# Designing a minibinder against SpaI

The target is SpaI from *Bacillus subtilis*.

Target sequence: GSTMHFTDDNENDTSETMESLIDKGKLDQVVYDDQLYHLKEKVDEDKKGKVIGAIGQTFFVDGDGKRWSEEELKEPYISNNPDEIREKKPLRYGKVYSTNEDSDAKDEIIVEFNREYYRAVLIKNEKE

Starting binder sequence: SREQLEALARRMEGAINAIAALKEEKAQYERALKEAEEDDKDDIEFTIAEVQMKIYYNNSVLAQSIKHFKAELKKYLAQ

Here is the predicted structure of the unmutated complex.
Amino acid sequence: GSTMHFTDDNENDTSETMESLIDKGKLDQVVYDDQLYHLKEKVDEDKKGKVIGAIGQTFFVDGDGKRWSEEELKEPYISNNPDEIREKKPLRYGKVYSTNEDSDAKDEIIVEFNREYYRAVLIKNEKE
Amino acid sequence: SREQLEALARRMEGAINAIAALKEEKAQYERALKEAEEDDKDDIEFTIAEVQMKIYYNNSVLAQSIKHFKAELKKYLAQ
């Protein structure tokens, strides 16, 4: 049978997905390489180092924060109020970079989000 | 009223024209994506997503305008 005390080499891995973070309204967090990162400040393009991977996902959310699947988006929104149209916005998470100062460190990375670059800090190692 | 019917018809025509233009624009970006260097792909993907949202928006404008045009026409013909 299984043991409850078996050592797991992936004990720092998260069970969250990008979808689950967005559904919880945690838009300042991302999942990369099975780890949680907290998005911090926007940085200039020259702060990024080498490409180390990608999130590579696009999501769509409305003004209330509800995430819409592609299947939901295909249905036109129709209401009794002819002026009521629900706008949705894309959230595009792109490539992930090392910093230009320490290309070997994985506790601080640069994430491309909606054409901007953000410093992202590993939550398990985040120093508040 | 006739004025209301005309306004709804103009809204429908505007949505139809916008959808056609946006679909052509999307197709152009999709072709550009195929030929893009890796460093450029995320920006193009974001642009495609923005255009797709505009298409969905105009689909809703069109569907709502058709619904309300039908309702207004029924009233107009019943008087």

All structures and binding effects here are computed and would need experiments to confirm them.

## Mutant 1

The starting binder is the template, the best design so far. On its second helix, His68 rests against the target's Asn80 and Pro82, while Lys75 has no lasting contact. Is phenylalanine in place of His68, with arginine in place of Lys75, a gain or a loss for predicted binding?

Seemingly neither, so the template stays. Phe68 meets the same loop, adding Asn81, and Arg75 stays unengaged. One ring apparently serves much like the other here.

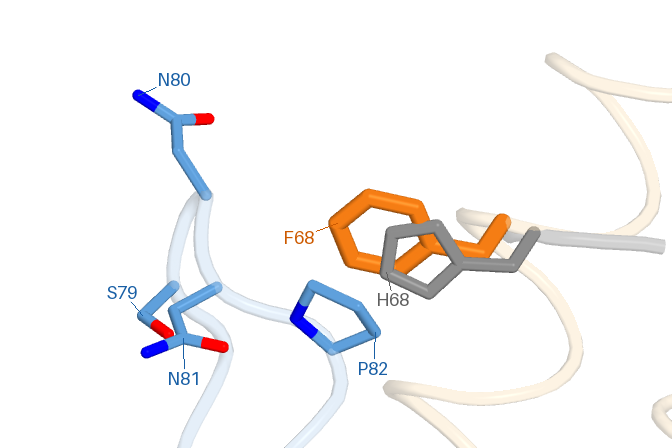
Phenylalanine (orange, new) in place of His68 (gray, old), beside target residues Ser79 to Pro82 (blue). The close-ups each come from a single predicted structure, whose polar contacts are dashed; the text follows the consensus of the predictions, so the two can differ.

## Mutant 2

Binder Asp42, on the second helix, forms salt bridges with the target's Arg92 and Lys95, hydrogen-bonds to Lys95's backbone, and touches Gly94 and the like-charged Glu112. Would glutamate in place of Asp42, with tyrosine in place of His68, likely compromise the hold?

Yes, the predicted hold weakens. Tyr68 hydrogen-bonds to the backbone of target Ser79 and Asn80, but Glu42 keeps only the Arg92 bridge, still near Glu112. Losing Lys95 may outweigh the new bonds.

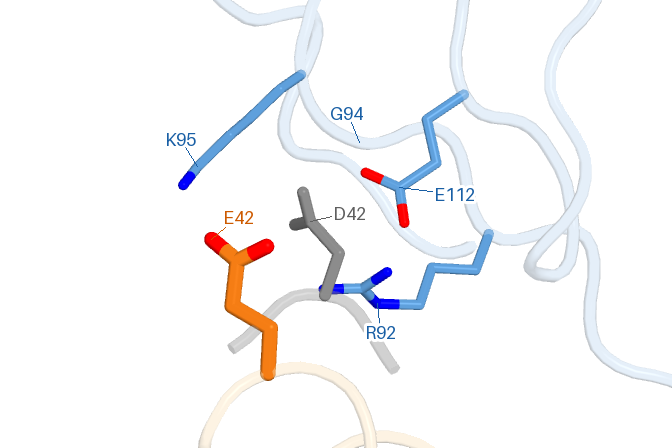
Glutamate in place of Asp42, with target Arg92, Gly94, Lys95 and Glu112.

## Mutant 3

Binder Glu38 and Asp43 form salt bridges with target Lys95 and Arg115, respectively. Would the binder bind better or worse with tyrosine in place of Glu38 and asparagine in place of Asp43?

Neither; predicted binding is similar, and the template stays. Tyr38 lies against target Val51 and Lys95, keeping a backbone hydrogen bond, while Asn43 hydrogen-bonds to Arg115. These contacts may offset the lost bridges.

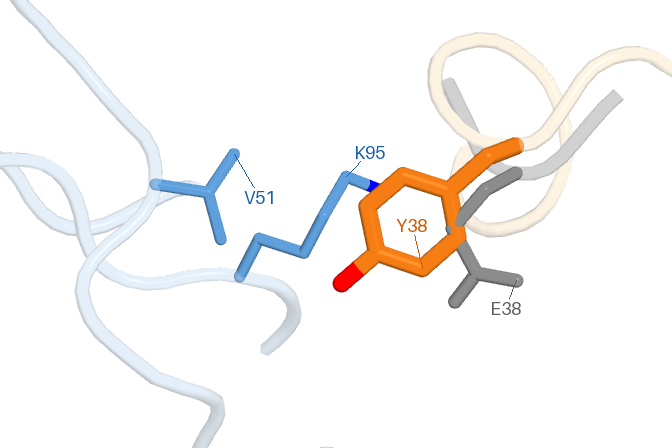
Tyrosine in place of Glu38, with target Val51 and Lys95.

## Mutant 4

Gln4, on the binder's first helix, makes no persistent contact. Does arginine in place of Gln4 reduce the hold?

No, the computed hold is essentially unaffected, and the substitution is not kept. Arg4 finds no steady partner either, which probably explains the tie.

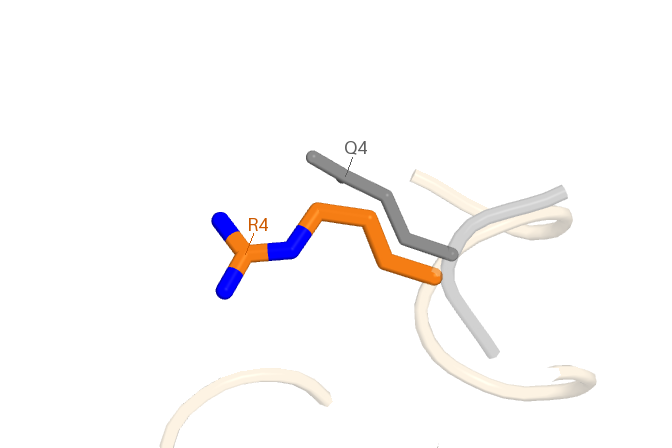
Arginine in place of Gln4, with no target residue near enough to draw.

## Mutant 5

Tyr57, midway along the binder's second helix, leans on target Ile85. Which way does affinity move with arginine in place of Tyr57?

Upward, by prediction, and this mutant becomes the template. Arg57 keeps the Ile85 contact and adds a salt bridge with target Glu87. Its long stem and charged tip appear to suit these nonpolar and acidic neighbors.

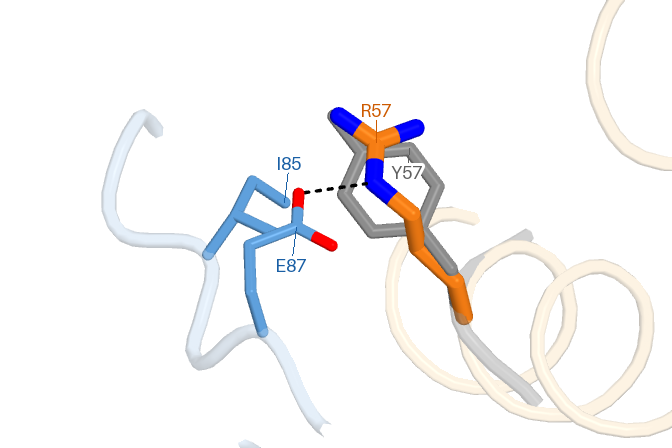
Arginine in place of Tyr57, with target Ile85 and Glu87.

## Mutant 6

Binder Ala49 sits against target Phe60 and Pro90, while Gln4 is unengaged. Is leucine in place of Ala49, with arginine in place of Gln4, a gain or a loss?

A predicted gain, and both substitutions enter the template. Leu49 also reaches target Arg92, while Arg4 grazes Pro82. Binder Glu45 gains a salt bridge with Arg92, and Glu38 loses contacts with Lys95. Fuller nonpolar packing is a plausible cause, since Arg4 alone did little earlier, but Leu49 is never tested alone.

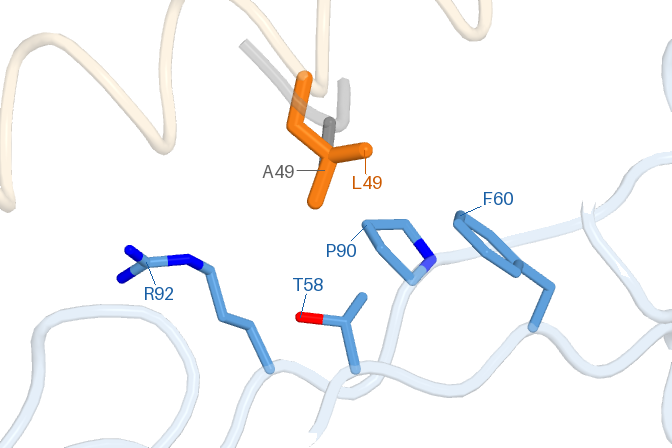
Leucine in place of Ala49, with target Thr58, Phe60, Pro90 and Arg92.

## Mutant 7

Binder Phe46 nestles among target Pro90, Arg92, Asn114 and Arg115. Binder Tyr56 hydrogen-bonds to Glu70 and touches Leu73 and Lys74 on a target helix. Would leucine in place of Phe46, with arginine in place of Tyr56, compromise the hold?

Yes, severely, in the prediction. No reliable bound arrangement emerges, so new contacts cannot be read. Losing either ring, or both, could be responsible.

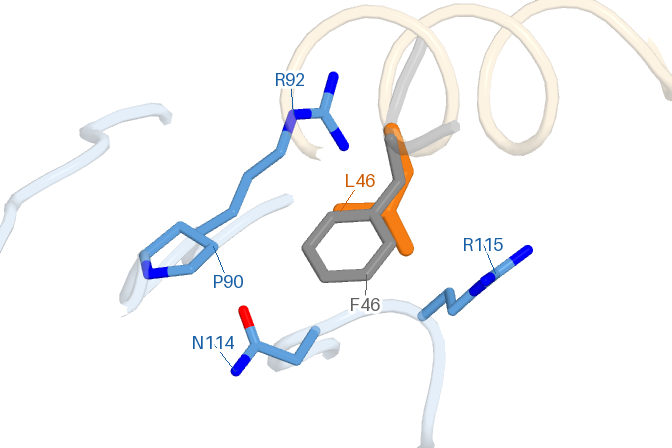
Leucine in place of Phe46, overlaid on the template's pose, with target Pro90, Arg92, Asn114 and Arg115.

## Mutant 8

Binder Lys67 touches target Ile78, and His68 now hydrogen-bonds to Ser79's backbone besides touching Asn80 and Pro82. Would binding be better or worse with glutamine in place of Lys67 and serine in place of His68?

Worse, the prediction suggests. Gln67 only brushes Ile78, Ser68 hardly reaches Pro82, and binder Gln64 loses backbone hydrogen bonds to the same loop. The shorter side chains probably leave that loop poorly supported.

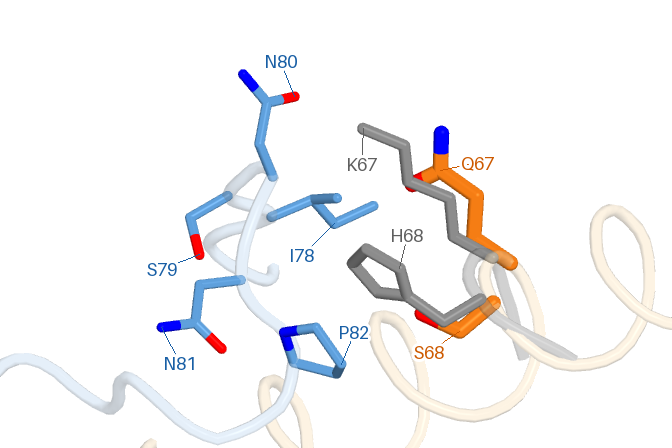
Serine in place of His68 and glutamine in place of Lys67, with target Ile78 to Pro82.

## Mutant 9

Binder Phe46 still lies between target Pro90, Arg92, Asn114 and Arg115. Does leucine in place of Phe46, on its own, reduce the hold?

Yes, the modelled hold is reduced. Leu46 keeps three of those neighbors but loses Pro90, and binder Tyr56 loses its bond to target Glu70. A broad, flat ring probably spans this site better than a branched chain.

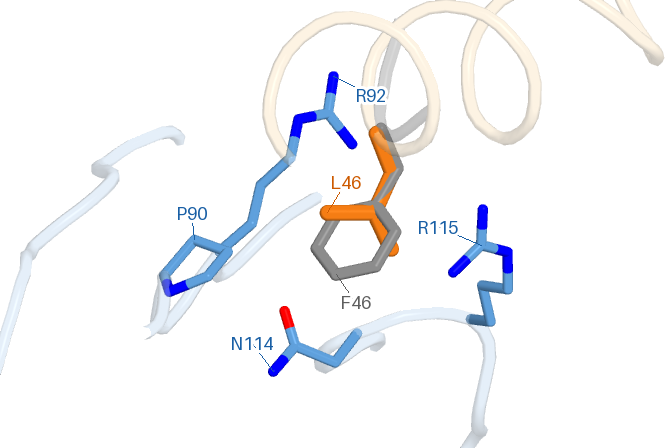
Leucine in place of Phe46, with target Pro90, Arg92, Asn114 and Arg115.

## Mutant 10

In this template, binder Asp42 bridges only to target Arg92, near Glu112, while His68 bonds to Ser79's backbone. Which way does affinity move with glutamate in place of Asp42 and tyrosine in place of His68?

Upward, as computed, and both join the template. Glu42 keeps the bridge and packs against Arg92 and Glu112, while Tyr68 bonds to the backbone of both Ser79 and Asn80. The same pair fared worse in mutant 2, perhaps because Asp42 then had Lys95 contacts to lose.

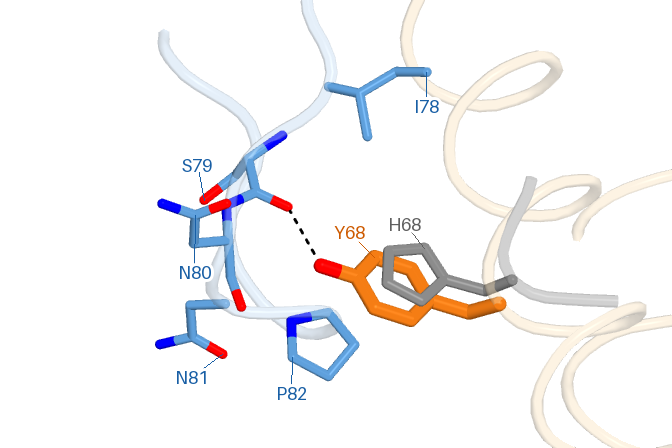
Tyrosine in place of His68, with target Ile78 to Pro82.

## Mutant 11

Binder Tyr68 touches target Pro82 and hydrogen-bonds to the backbone of Ser79 and Asn80. Is phenylalanine in place of Tyr68 a gain or a loss?

A predicted loss. Phe68 lies along Asn80, Asn81 and Pro82 without those bonds. Only a hydroxyl is removed, so its bonding to the loop is the likely difference.

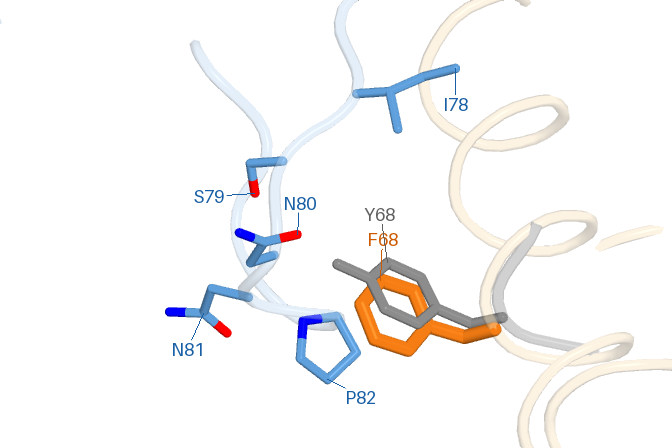
Phenylalanine in place of Tyr68, with target Ile78 to Pro82.

## Mutant 12

Binder Phe46 sits between the target's Arg92 and Arg115, and Arg57 pairs with Glu87. Would lysine in place of Phe46, with asparagine in place of Arg57, compromise the hold?

Yes, the predicted loss is large, and no convincing complex emerges. Lysine would put positive charge between arginines, and asparagine cannot form a salt bridge, but their effects cannot be separated.

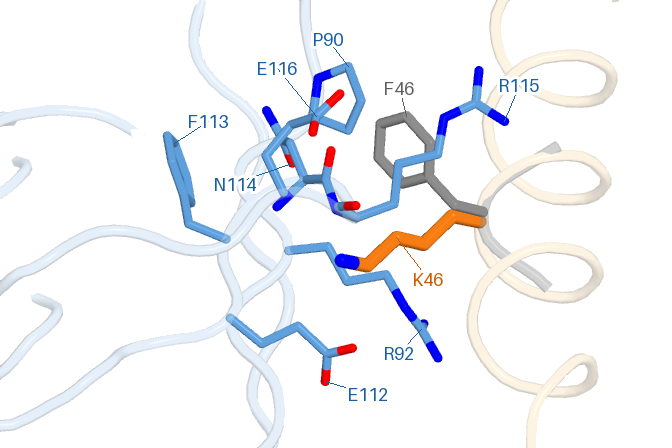
Lysine in place of Phe46, overlaid on the template's pose, with target Pro90, Arg92 and Glu112 to Glu116.

## Mutant 13

With Glu42 and Tyr68 in the template, binder Phe46 retains its target neighbors, including Pro90. Would binding now be better or worse with leucine in place of Phe46?

Far worse, by prediction, with no dependable placement on the target. This again suggests the ring matters, though the contacts do not explain why the penalty exceeds that of mutant 9.

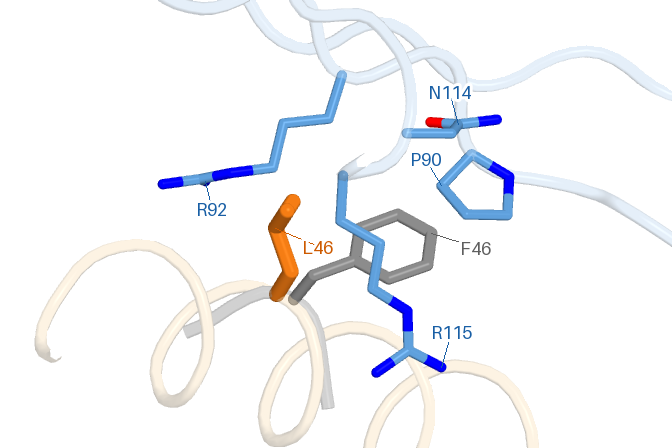
Leucine in place of Phe46, overlaid on the template's pose, with target Pro90, Arg92, Asn114 and Arg115.

## Mutant 14

Binder Glu42 pairs with target Arg92, and Tyr68 bonds to Ser79 and Asn80. Does methionine in place of Glu42, with histidine in place of Tyr68, reduce the hold?

Yes, the computed hold drops sharply. Met42 touches only target Glu112, and His68 keeps the bond to Ser79 but not to Asn80. Losing polar links at both ends of the interface may account for the drop.

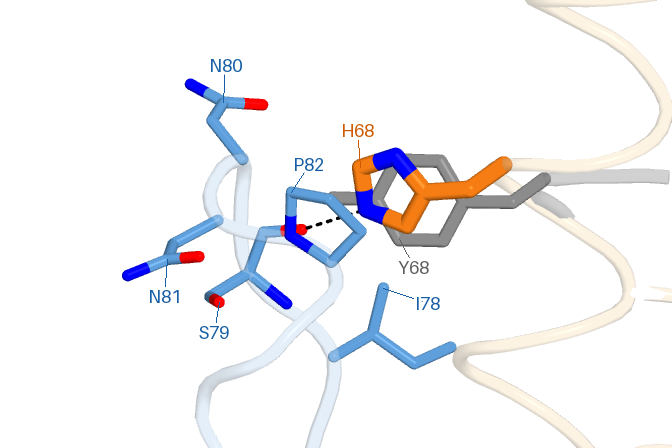
Histidine in place of Tyr68, with target Ile78 to Pro82.

## Mutant 15

Binder Phe46 and Leu49, a helical turn apart, both touch target Pro90 and Arg92. Which way does affinity move with leucine in place of Phe46 and isoleucine in place of Leu49?

Steeply downward, as modelled, leaving no trustworthy contacts to inspect. Leu46 alone already does this, so the effect of Ile49 remains unknown.

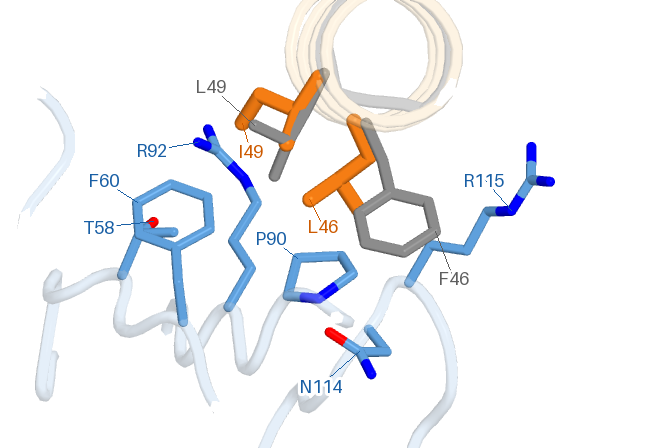
Leucine in place of Phe46 and isoleucine in place of Leu49, overlaid on the template's pose, with target Thr58, Phe60, Pro90, Arg92, Asn114 and Arg115.

## Mutant 16

Arg11, on the binder's first helix, pairs with target Asp83 and bonds to Pro82's backbone, while binder Asn59 skims Pro76. Is glutamate in place of Arg11, with aspartate in place of Asn59, a gain or a loss?

A large predicted loss, with the binder's position left uncertain. Glu11 would turn attraction to Asp83 into repulsion, a likely cause, although Asp59 may contribute.

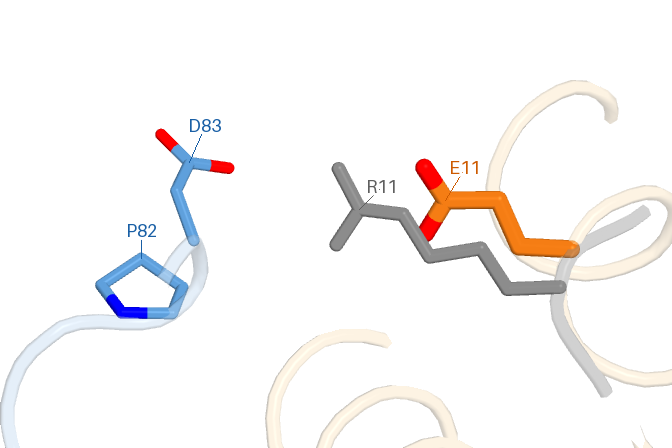
Glutamate in place of Arg11, overlaid on the template's pose, with target Pro82 and Asp83.

## Mutant 17

Binder Arg4 now forms a salt bridge with target Asp83, and Arg57 forms one with Glu87. Would tyrosine in place of both Arg4 and Arg57 compromise the hold?

Yes, the predicted hold loosens. Tyr4 scarcely meets target Pro82, and Tyr57 touches Ile85 and Glu87 without pairing charges. The missing bridges are the probable reason, consistent with mutant 5.

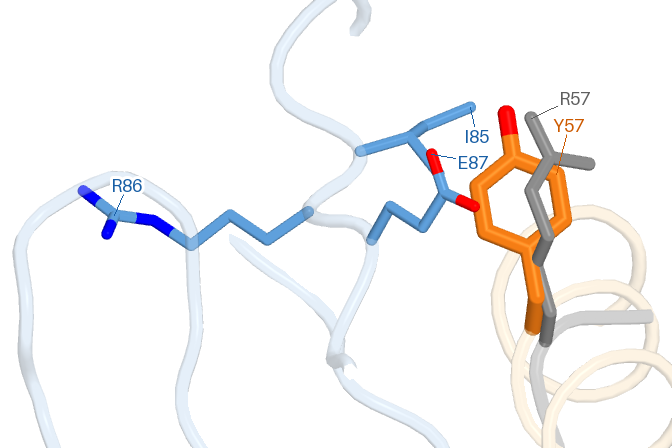
Tyrosine in place of Arg57, with target Ile85, Arg86 and Glu87.

## What SpaI wants from a binder

The best design is mutant 10, carrying Arg4, Glu42, Leu49, Arg57 and Tyr68. It is predicted to bind far better than the starting binder.

Final sequence: SRERLEALARRMEGAINAIAALKEEKAQYERALKEAEEDDKEDIEFTILEVQMKIYRNNSVLAQSIKYFKAELKKYLAQ

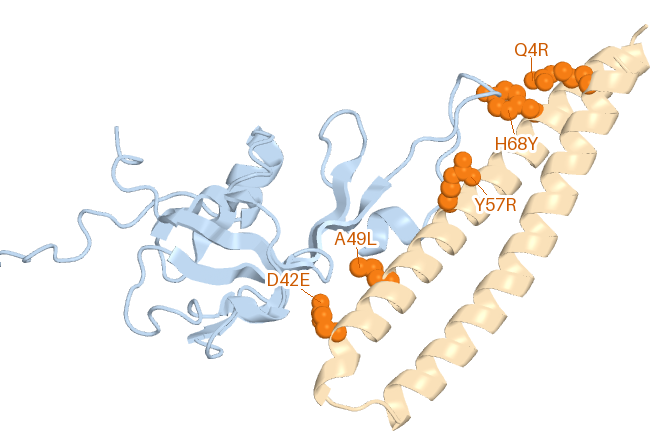
The final complex, with the target pale blue, the binder pale orange and side chains that differ from the start as orange spheres.

Along the binder's second helix, the predictions favor phenylalanine at 46 and probably leucine at 49, packed around target Pro90 and Arg92. They favor arginine at 57 for Glu87, and tyrosine at 68 for the backbone of Ser79 and Asn80. Binder Met53, Tyr56 and Gln64 also contact the target extensively, though none is tested alone.

The favored design also matches charges: acidic binder residues at 42, 43, 45 and 50 face target Arg92 and Arg115, while arginines at 4 and 11 face Asp83. Positions 38 and 43 appear tolerant, at least in the starting binder.

The predictions argue most clearly against replacing Phe46 with leucine, removing Tyr68's hydroxyl or returning Arg57 to tyrosine. Paired substitutions also caution against reversing the charge at 11, removing it at 42 or shortening the side chains at 67 and 68.